Target, the phytanoyl-CoA dioxygenase (PhyH) of Piscirickettsia: MKIVSEIVQLETAGWLIIKDLLSQDEVDLCRKLIDQCEVAYQPWQAYRQPGVFHHLPLVDYRFLRVLERLADSKILNDYFDHNNFILNSFGGAVNNKTMDKNSYLKEIHRDVNYYIKNYPLMMNVLIMLDPFSKVNGAIEILPGSHKVREKPSADEFNTNNIQVLSNAGDVLFFNSYVWHRAGISETLDKRRALTLTYTPSYFKPQADYSEIYINLPDDMKNEFYKAVLGKSSKIVKNLDEWYIDYEK

Starting minibinder, 72 residues: MTMEELHAVYRRLLAEARAELRRRPGDPDLQQRVRLAEQMVAIFEEPATPSQRLAQAVRLGRAFHEYVQSRA

Predicted complex (target, then binder):
Amino acid sequence: MKIVSEIVQLETAGWLIIKDLLSQDEVDLCRKLIDQCEVAYQPWQAYRQPGVFHHLPLVDYRFLRVLERLADSKILNDYFDHNNFILNSFGGAVNNKTMDKNSYLKEIHRDVNYYIKNYPLMMNVLIMLDPFSKVNGAIEILPGSHKVREKPSADEFNTNNIQVLSNAGDVLFFNSYVWHRAGISETLDKRRALTLTYTPSYFKPQADYSEIYINLPDDMKNEFYKAVLGKSSKIVKNLDEWYIDYEK
Amino acid sequence: MTMEELHAVYRRLLAEARAELRRRPGDPDLQQRVRLAEQMVAIFEEPATPSQRLAQAVRLGRAFHEYVQSRA
Repeated sequence: MKIVSEIVQLETAGWLIIKDLLSQDEVDLCRKLIDQCEVAYQPWQAYRQPGVFHHLPLVDYRFLRVLERLADSKILNDYFDHNNFILNSFGGAVNNKTMDKNSYLKEIHRDVNYYIKNYPLMMNVLIMLDPFSKVNGAIEILPGSHKVREKPSADEFNTNNIQVLSNAGDVLFFNSYVWHRAGISETLDKRRALTLTYTPSYFKPQADYSEIYINLPDDMKNEFYKAVLGKSSKIVKNLDEWYIDYEK
Repeated sequence: MTMEELHAVYRRLLAEARAELRRRPGDPDLQQRVRLAEQMVAIFEEPATPSQRLAQAVRLGRAFHEYVQSRA
């Protein structure tokens, strides 16, 4: 049972987890799709970290179906104070013992380079496709660290972090100002996750997901996907788009 | 939320925990819950210089996490 509102938890600790937000069938589909990514991303192998896949919807639109489940939780609507928001990035990460220990993911970091005090600039979402445990490198976060600009010392982080232990289908939401890092995996078994970020609709996203919207199947051509993929807030390229095209 | 609204929430959580403990005064889980809620209120009320703000926020965030787990 919920003891405090999700707003209070996000304000105080900077993170929260929703258990079993994805069904087993949804988890299984995402597992299959992410397992195909080593092949799909082969042309860029020399330029990317093993097990890290950026902008998955550019490879397979079916990844986008998880956005409906995230919306069902209402967390994003509450976080952005019922203002328009868009998908900024959508990636995947596969961690195991062979992943580079010097990867930037394993350093203490936050995913946003700007700090505006008390402004919900960005939200991170981590979708667990496998159990997250100490042995397989579950994410480590420093609760409350979103409240200030300054980076924590290694001592502060190592002493006070919380390792987020969870099951497949769980979803972690955290304020993008939160300092965090990937844990180190001690097993060869895969630990798969989807990694998403959202911003207010006026921010330029990392990828132009609005171009994907045009080619979506009919059941995904609705106001929800139009808004969240940035189609409704797309940059106008000519006066016909401004005066004649109702989509803006 | 405003700082005043957050402060009121933490004080309400403490009052609720104390009321539960009064009904079951020997319960060690309720005793711990009260201690955690007291820590949350106390940490929130501490004056902090700019250099102390991160540590205060982290202490509060951790106390909140432990409080939520104490009710699981």

The site combined the target's N-terminal segment, from Ile3 to Trp15, with loops and short helices between Leu142 and Ile162. The binder's first helix lay against the N-terminal segment, and its third helix spanned both regions. All structures and binding outcomes here are predictions, with no experimental measurements behind them. Each variant was compared with its parent sequence, the best design up to that point.

With the parent sequence as the baseline, p.Val58Gly sharply lowered predicted affinity. Val58, in the binder's third helix, had rested against target Leu142 and Asn160, and the variant could not be placed reliably. Glycine removes the side chain and favors a helix poorly, so both packing and helix stability may have suffered.

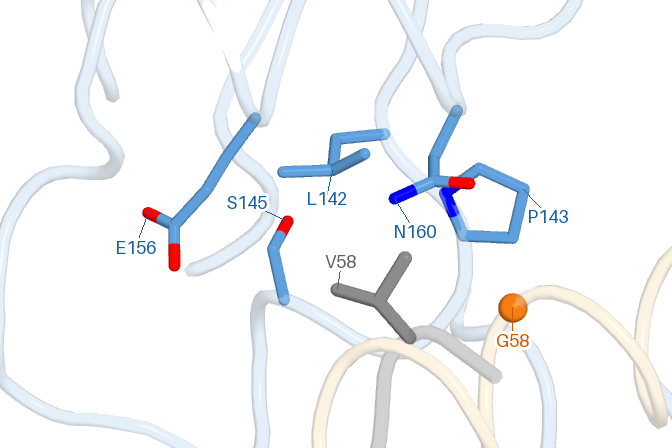
The p.Val58Gly replacement, with the old side chain in gray, the new residue in orange and target residues, including Leu142 and Asn160, in blue. The close-ups each come from a single predicted structure, whose polar contacts are dashed; a bond that most other predictions lack is treated as absent in the text.

For the p.Phe64His variant, the interface was predicted to bind far worse. Phe64, also in the third helix, had covered target Val4, Val8, Gln9 and Thr12. Histidine lost Val4, as did binder Leu13, suggesting that a polar ring suited this largely nonpolar patch badly.

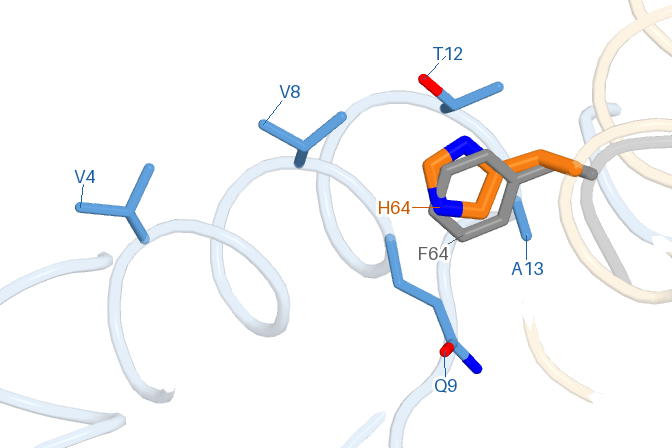
The p.Phe64His replacement beside target Val4, Val8, Gln9 and Thr12.

The replacement p.Leu54Arg was expected to weaken the complex. Leu54, early in the third helix, had nestled among target Ser145, Val148 and Pro152. Arginine kept only Val148 of these, and its salt bridges to target Glu150 and Glu156 apparently did not repay the lost packing.

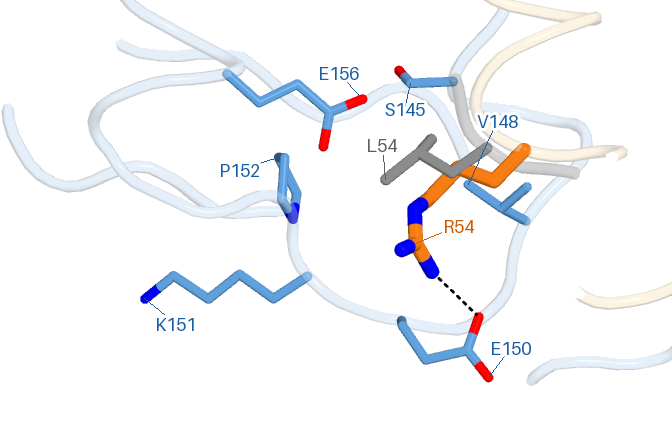
The p.Leu54Arg replacement with target Val148, Glu150, Pro152 and Glu156.

Against the same baseline, p.Leu54Phe greatly reduced computed affinity. Leucine's fit against target Ser145, Val148 and Pro152 gave way to an uncertain binding mode. Phenylalanine is also hydrophobic, so its larger, rigid ring was the likely problem.

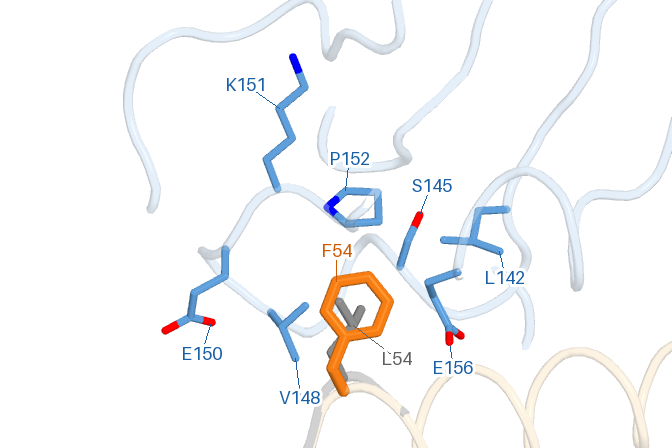
The p.Leu54Phe replacement among target Ser145, Val148 and Pro152.

For the p.Met1Phe variant, modelled binding was about the same. At the binder's N terminus, phenylalanine retained methionine's contacts with target Ile7 and Val8 and added Glu11. Either nonpolar side chain seemed adequate, and the parent sequence kept methionine.

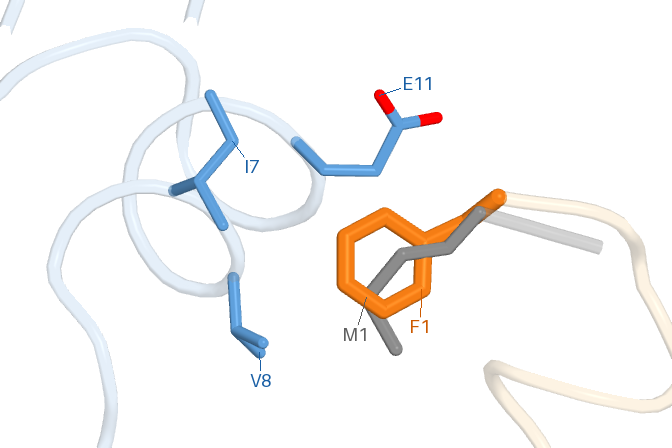
The p.Met1Phe replacement beside target Ile7, Val8 and Glu11.

Together, p.Tyr10Ser and p.Ala57Thr were expected to weaken the complex severely. Tyr10, in the first helix, had hydrogen-bonded to target Thr12, while Ala57, in the third, lay against target Gly144 and Lys147. No dependable pose emerged. Serine may have been too short or threonine too bulky, but this variant could not separate the effects.

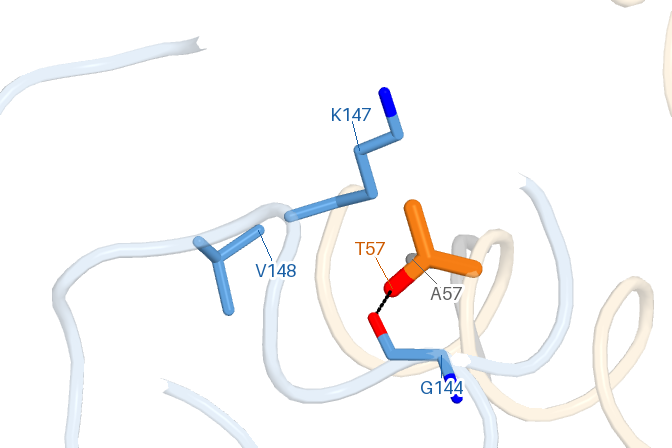
The p.Ala57Thr replacement with target Gly144, Lys147 and Val148.

Relative to the parent sequence, p.Met1Arg lowered predicted affinity steeply. Arginine formed a salt bridge with target Glu11 but left Ile7 and Val8, and binder Leu13 and Phe64 both lost target Val4. Since phenylalanine had been tolerated, nonpolar character seemed more useful here than charge pairing.

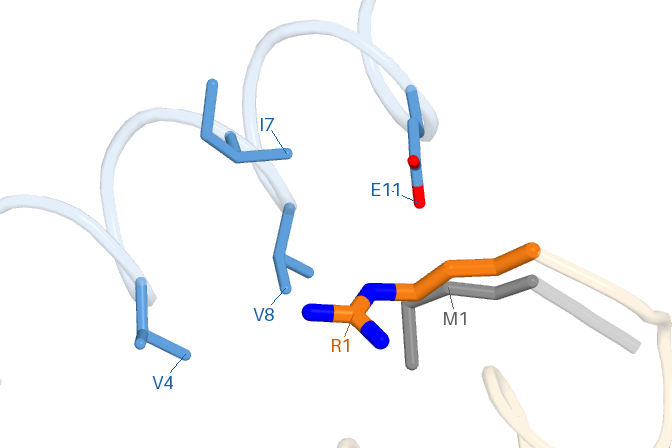
The p.Met1Arg replacement with target Val4, Ile7, Val8 and Glu11.

For the p.Leu54Trp variant, computed binding was far worse. With tryptophan in leucine's place among target Ser145, Val148 and Pro152, no reliable complex was obtained. As with phenylalanine, the likely reason was too little room for an aromatic ring.

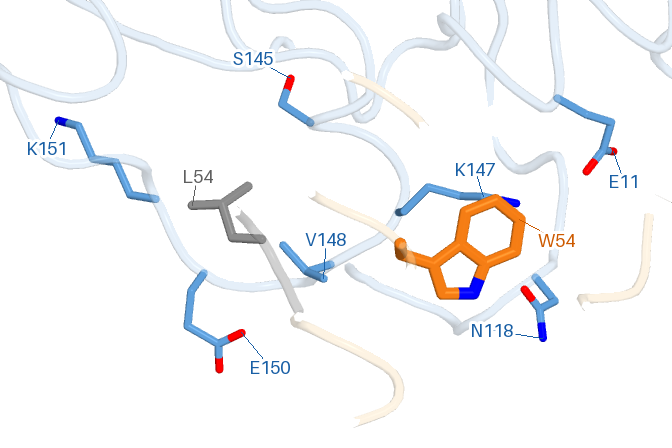
The p.Leu54Trp variant laid onto the earlier design's pose, with target Ser145, Lys147 and Val148.

The replacement p.Leu36Phe was expected to strengthen the complex, and it was carried forward. Neither residue at this second-helix position touched the target steadily, so direct contacts did not explain the gain. Elsewhere, binder Met1 gained backbone hydrogen bonds to target Glu11 and Lys147 while losing Val8, and binder Leu13 and Ala57 shed contacts. The ring may have subtly reseated the helices.

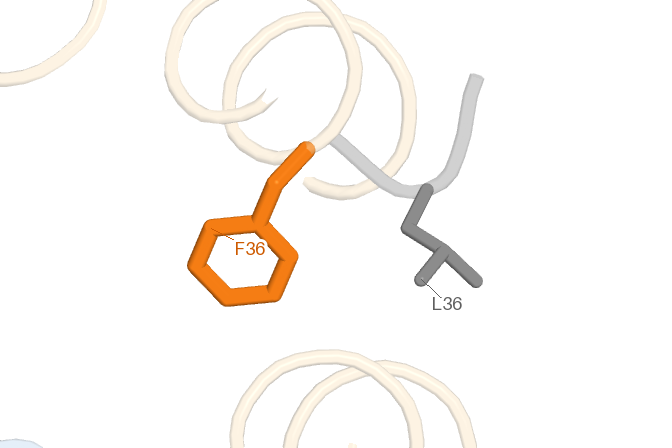
The p.Leu36Phe replacement, with no target residue near enough to be drawn.

With the new parent sequence as the baseline, p.Arg33Asp and p.Arg53Glu raised predicted affinity, and both were kept. In the second helix, Asp33 met target Ile3, where arginine had made no steady contact. In the third, Arg53 had only grazed target Val148, and Glu53 grazed both Val148 and Lys117. A negative charge near that lysine may have helped, but neither replacement was tested alone.

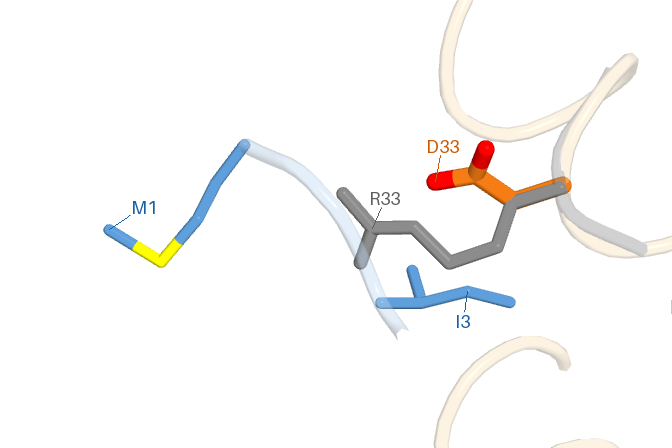
The p.Arg33Asp replacement beside target Met1 and Ile3.

For p.Leu54Arg on this updated background, the interface was again predicted to bind worse. Arginine held target Val148 and paired with Glu156, but gave up Ser145, Glu150 and Pro152. New contacts elsewhere, including those of binder Leu13 and Tyr67 with target Ile3, apparently could not make up for leucine's fit.

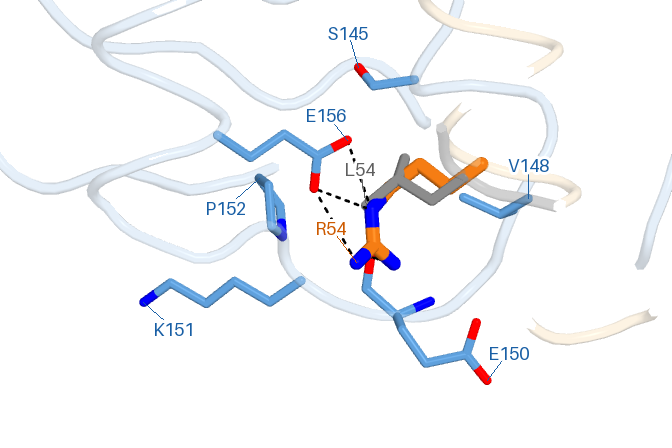
The p.Leu54Arg replacement among target Ser145, Val148, Pro152 and Glu156.

The pair p.Phe36Ala and p.Arg62Leu was expected to weaken the complex. Phe36 had brushed target Ile3 and Val4, whereas alanine only skimmed target Met1, and binder Asp33 lost target Ile3. In the third helix, Leu62 kept target Pro143 and Asn160 and added Ile162, but lacked arginine's hydrogen bond to the target's Asn161 backbone. Either replacement could have been responsible.

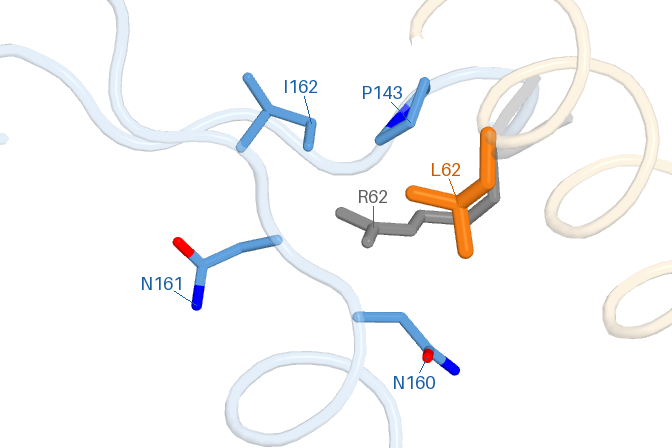
The p.Arg62Leu replacement with target Pro143, Asn160, Asn161 and Ile162.

Compared with the parent sequence, p.Phe64Leu raised computed affinity and was retained. Leucine preserved the contacts with target Val4, Gln9 and Thr12. Meanwhile, binder Phe36 settled against target Val4, and binder Tyr67 reached target Lys2 and hydrogen-bonded to the Ile3 backbone. A smaller side chain that, unlike histidine, stayed nonpolar may have let these neighbors approach.

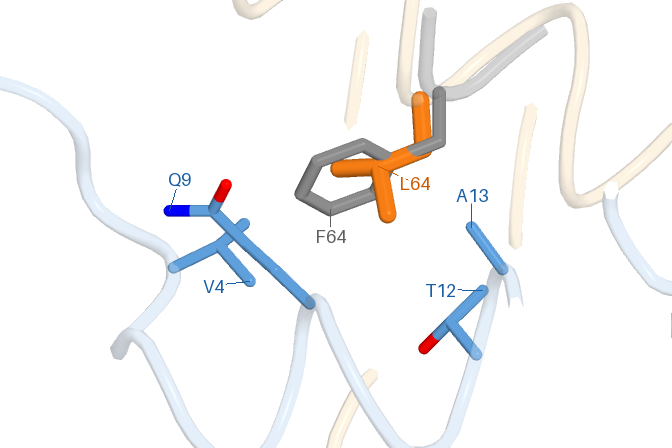
The p.Phe64Leu replacement beside target Val4, Gln9, Thr12 and Ala13.

For the variant combining p.Tyr10Leu and p.Leu13Gln, both in the first helix, modelled binding was far worse. Leu10 lost tyrosine's packing against target Val8 and Thr12 and its hydrogen bond to Thr12. Gln13 hydrogen-bonded to the backbone of target Ile3, a residue Leu13 had only grazed, but binder Met1, Leu6 and Tyr67 all lost contacts.

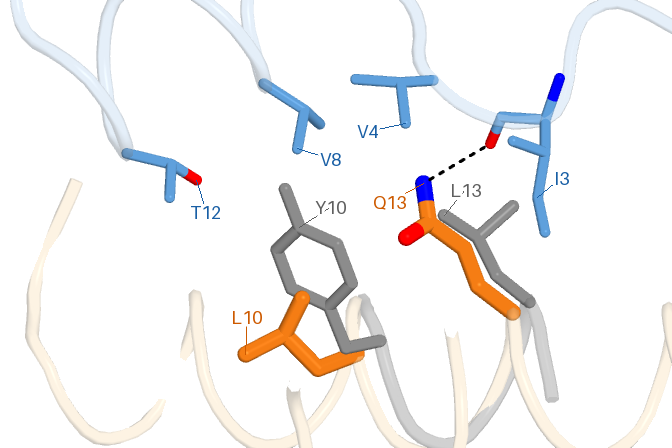
The p.Tyr10Leu and p.Leu13Gln replacements with target Ile3, Val4, Val8 and Thr12.

On its own, p.Tyr10Leu was expected to weaken the complex greatly. Leucine again made no steady contact with target Val8 or Thr12, and binder Leu6, Phe36 and Tyr67 lost target Glu11, Ile3 and Lys2, respectively. This replacement was thus sufficient for a large loss, probably because leucine lacks tyrosine's reach and hydroxyl.

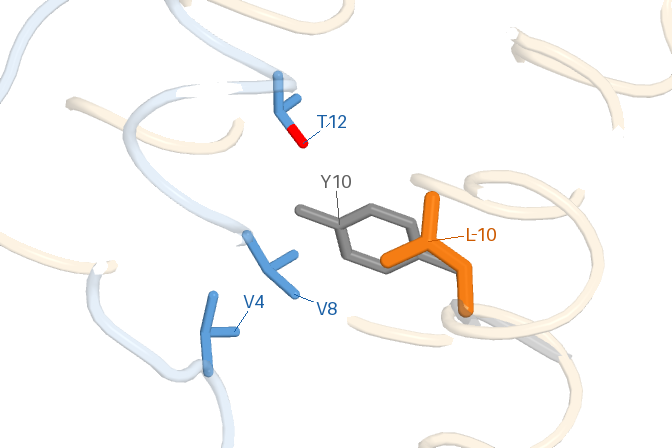
The p.Tyr10Leu replacement beside target Val4, Val8 and Thr12.

With the parent sequence as the baseline, p.Thr2Arg and p.Tyr67His lowered predicted affinity. In the binder's N-terminal loop, threonine's contact with target Asn118 became marginal with arginine. In the third helix, His67 only brushed target Ile3, losing Lys2 and the backbone hydrogen bond, and binder Val68 and Arg71 also lost target Lys2. Both sites loosened, so neither replacement could be singled out.

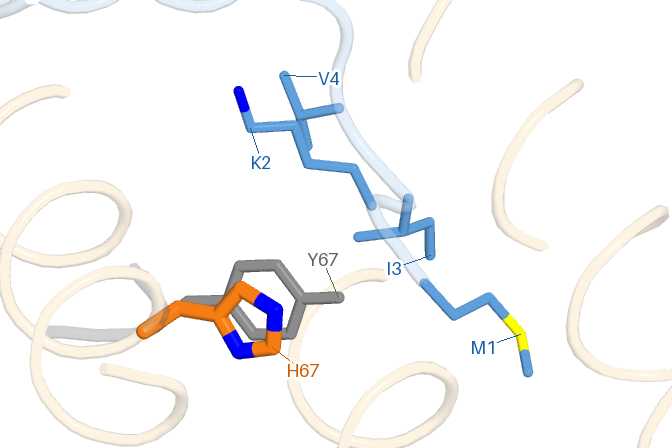
The p.Tyr67His replacement with target Met1, Lys2, Ile3 and Val4.

The best design carried p.Arg33Asp, p.Leu36Phe, p.Arg53Glu and p.Phe64Leu. It was predicted to bind far better than the start, with a confidently modelled interface.

Final sequence: MTMEELHAVYRRLLAEARAELRRRPGDPDLQQDVRFAEQMVAIFEEPATPSQELAQAVRLGRALHEYVQSRA

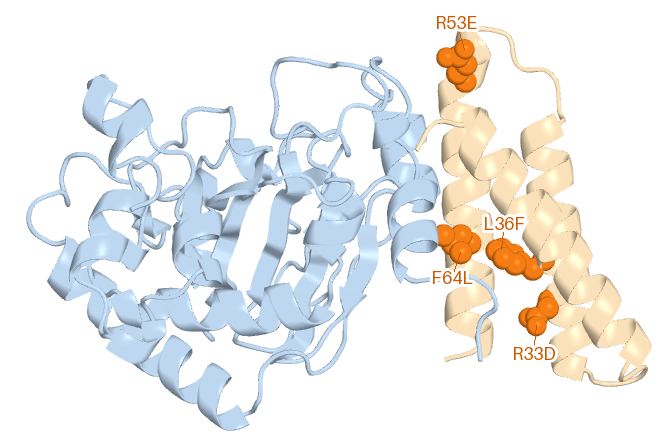
The whole final complex, with the target in pale blue, the binder in pale orange and side chains that differ from the start as orange spheres.

Along the target's N-terminal segment, the predictions favored binder Tyr10 to pack and hydrogen-bond at target Thr12, a moderately sized nonpolar residue such as Leu64, a nonpolar residue at position 1, and Phe36 in support. Across the target's Leu142 to Ile162 region, they favored aliphatic binder residues, Leu54 and Val58. Evidence for the binder's acidic Asp33 and Glu53, small Ala57, and backbone-binding Arg62 and Tyr67 came only from paired replacements and was less certain. The predictions argued against aromatic rings at binder position 54, glycine at 58, histidine at 64 and leucine at 10, and against trading nonpolar packing for an arginine salt bridge at 1 or 54.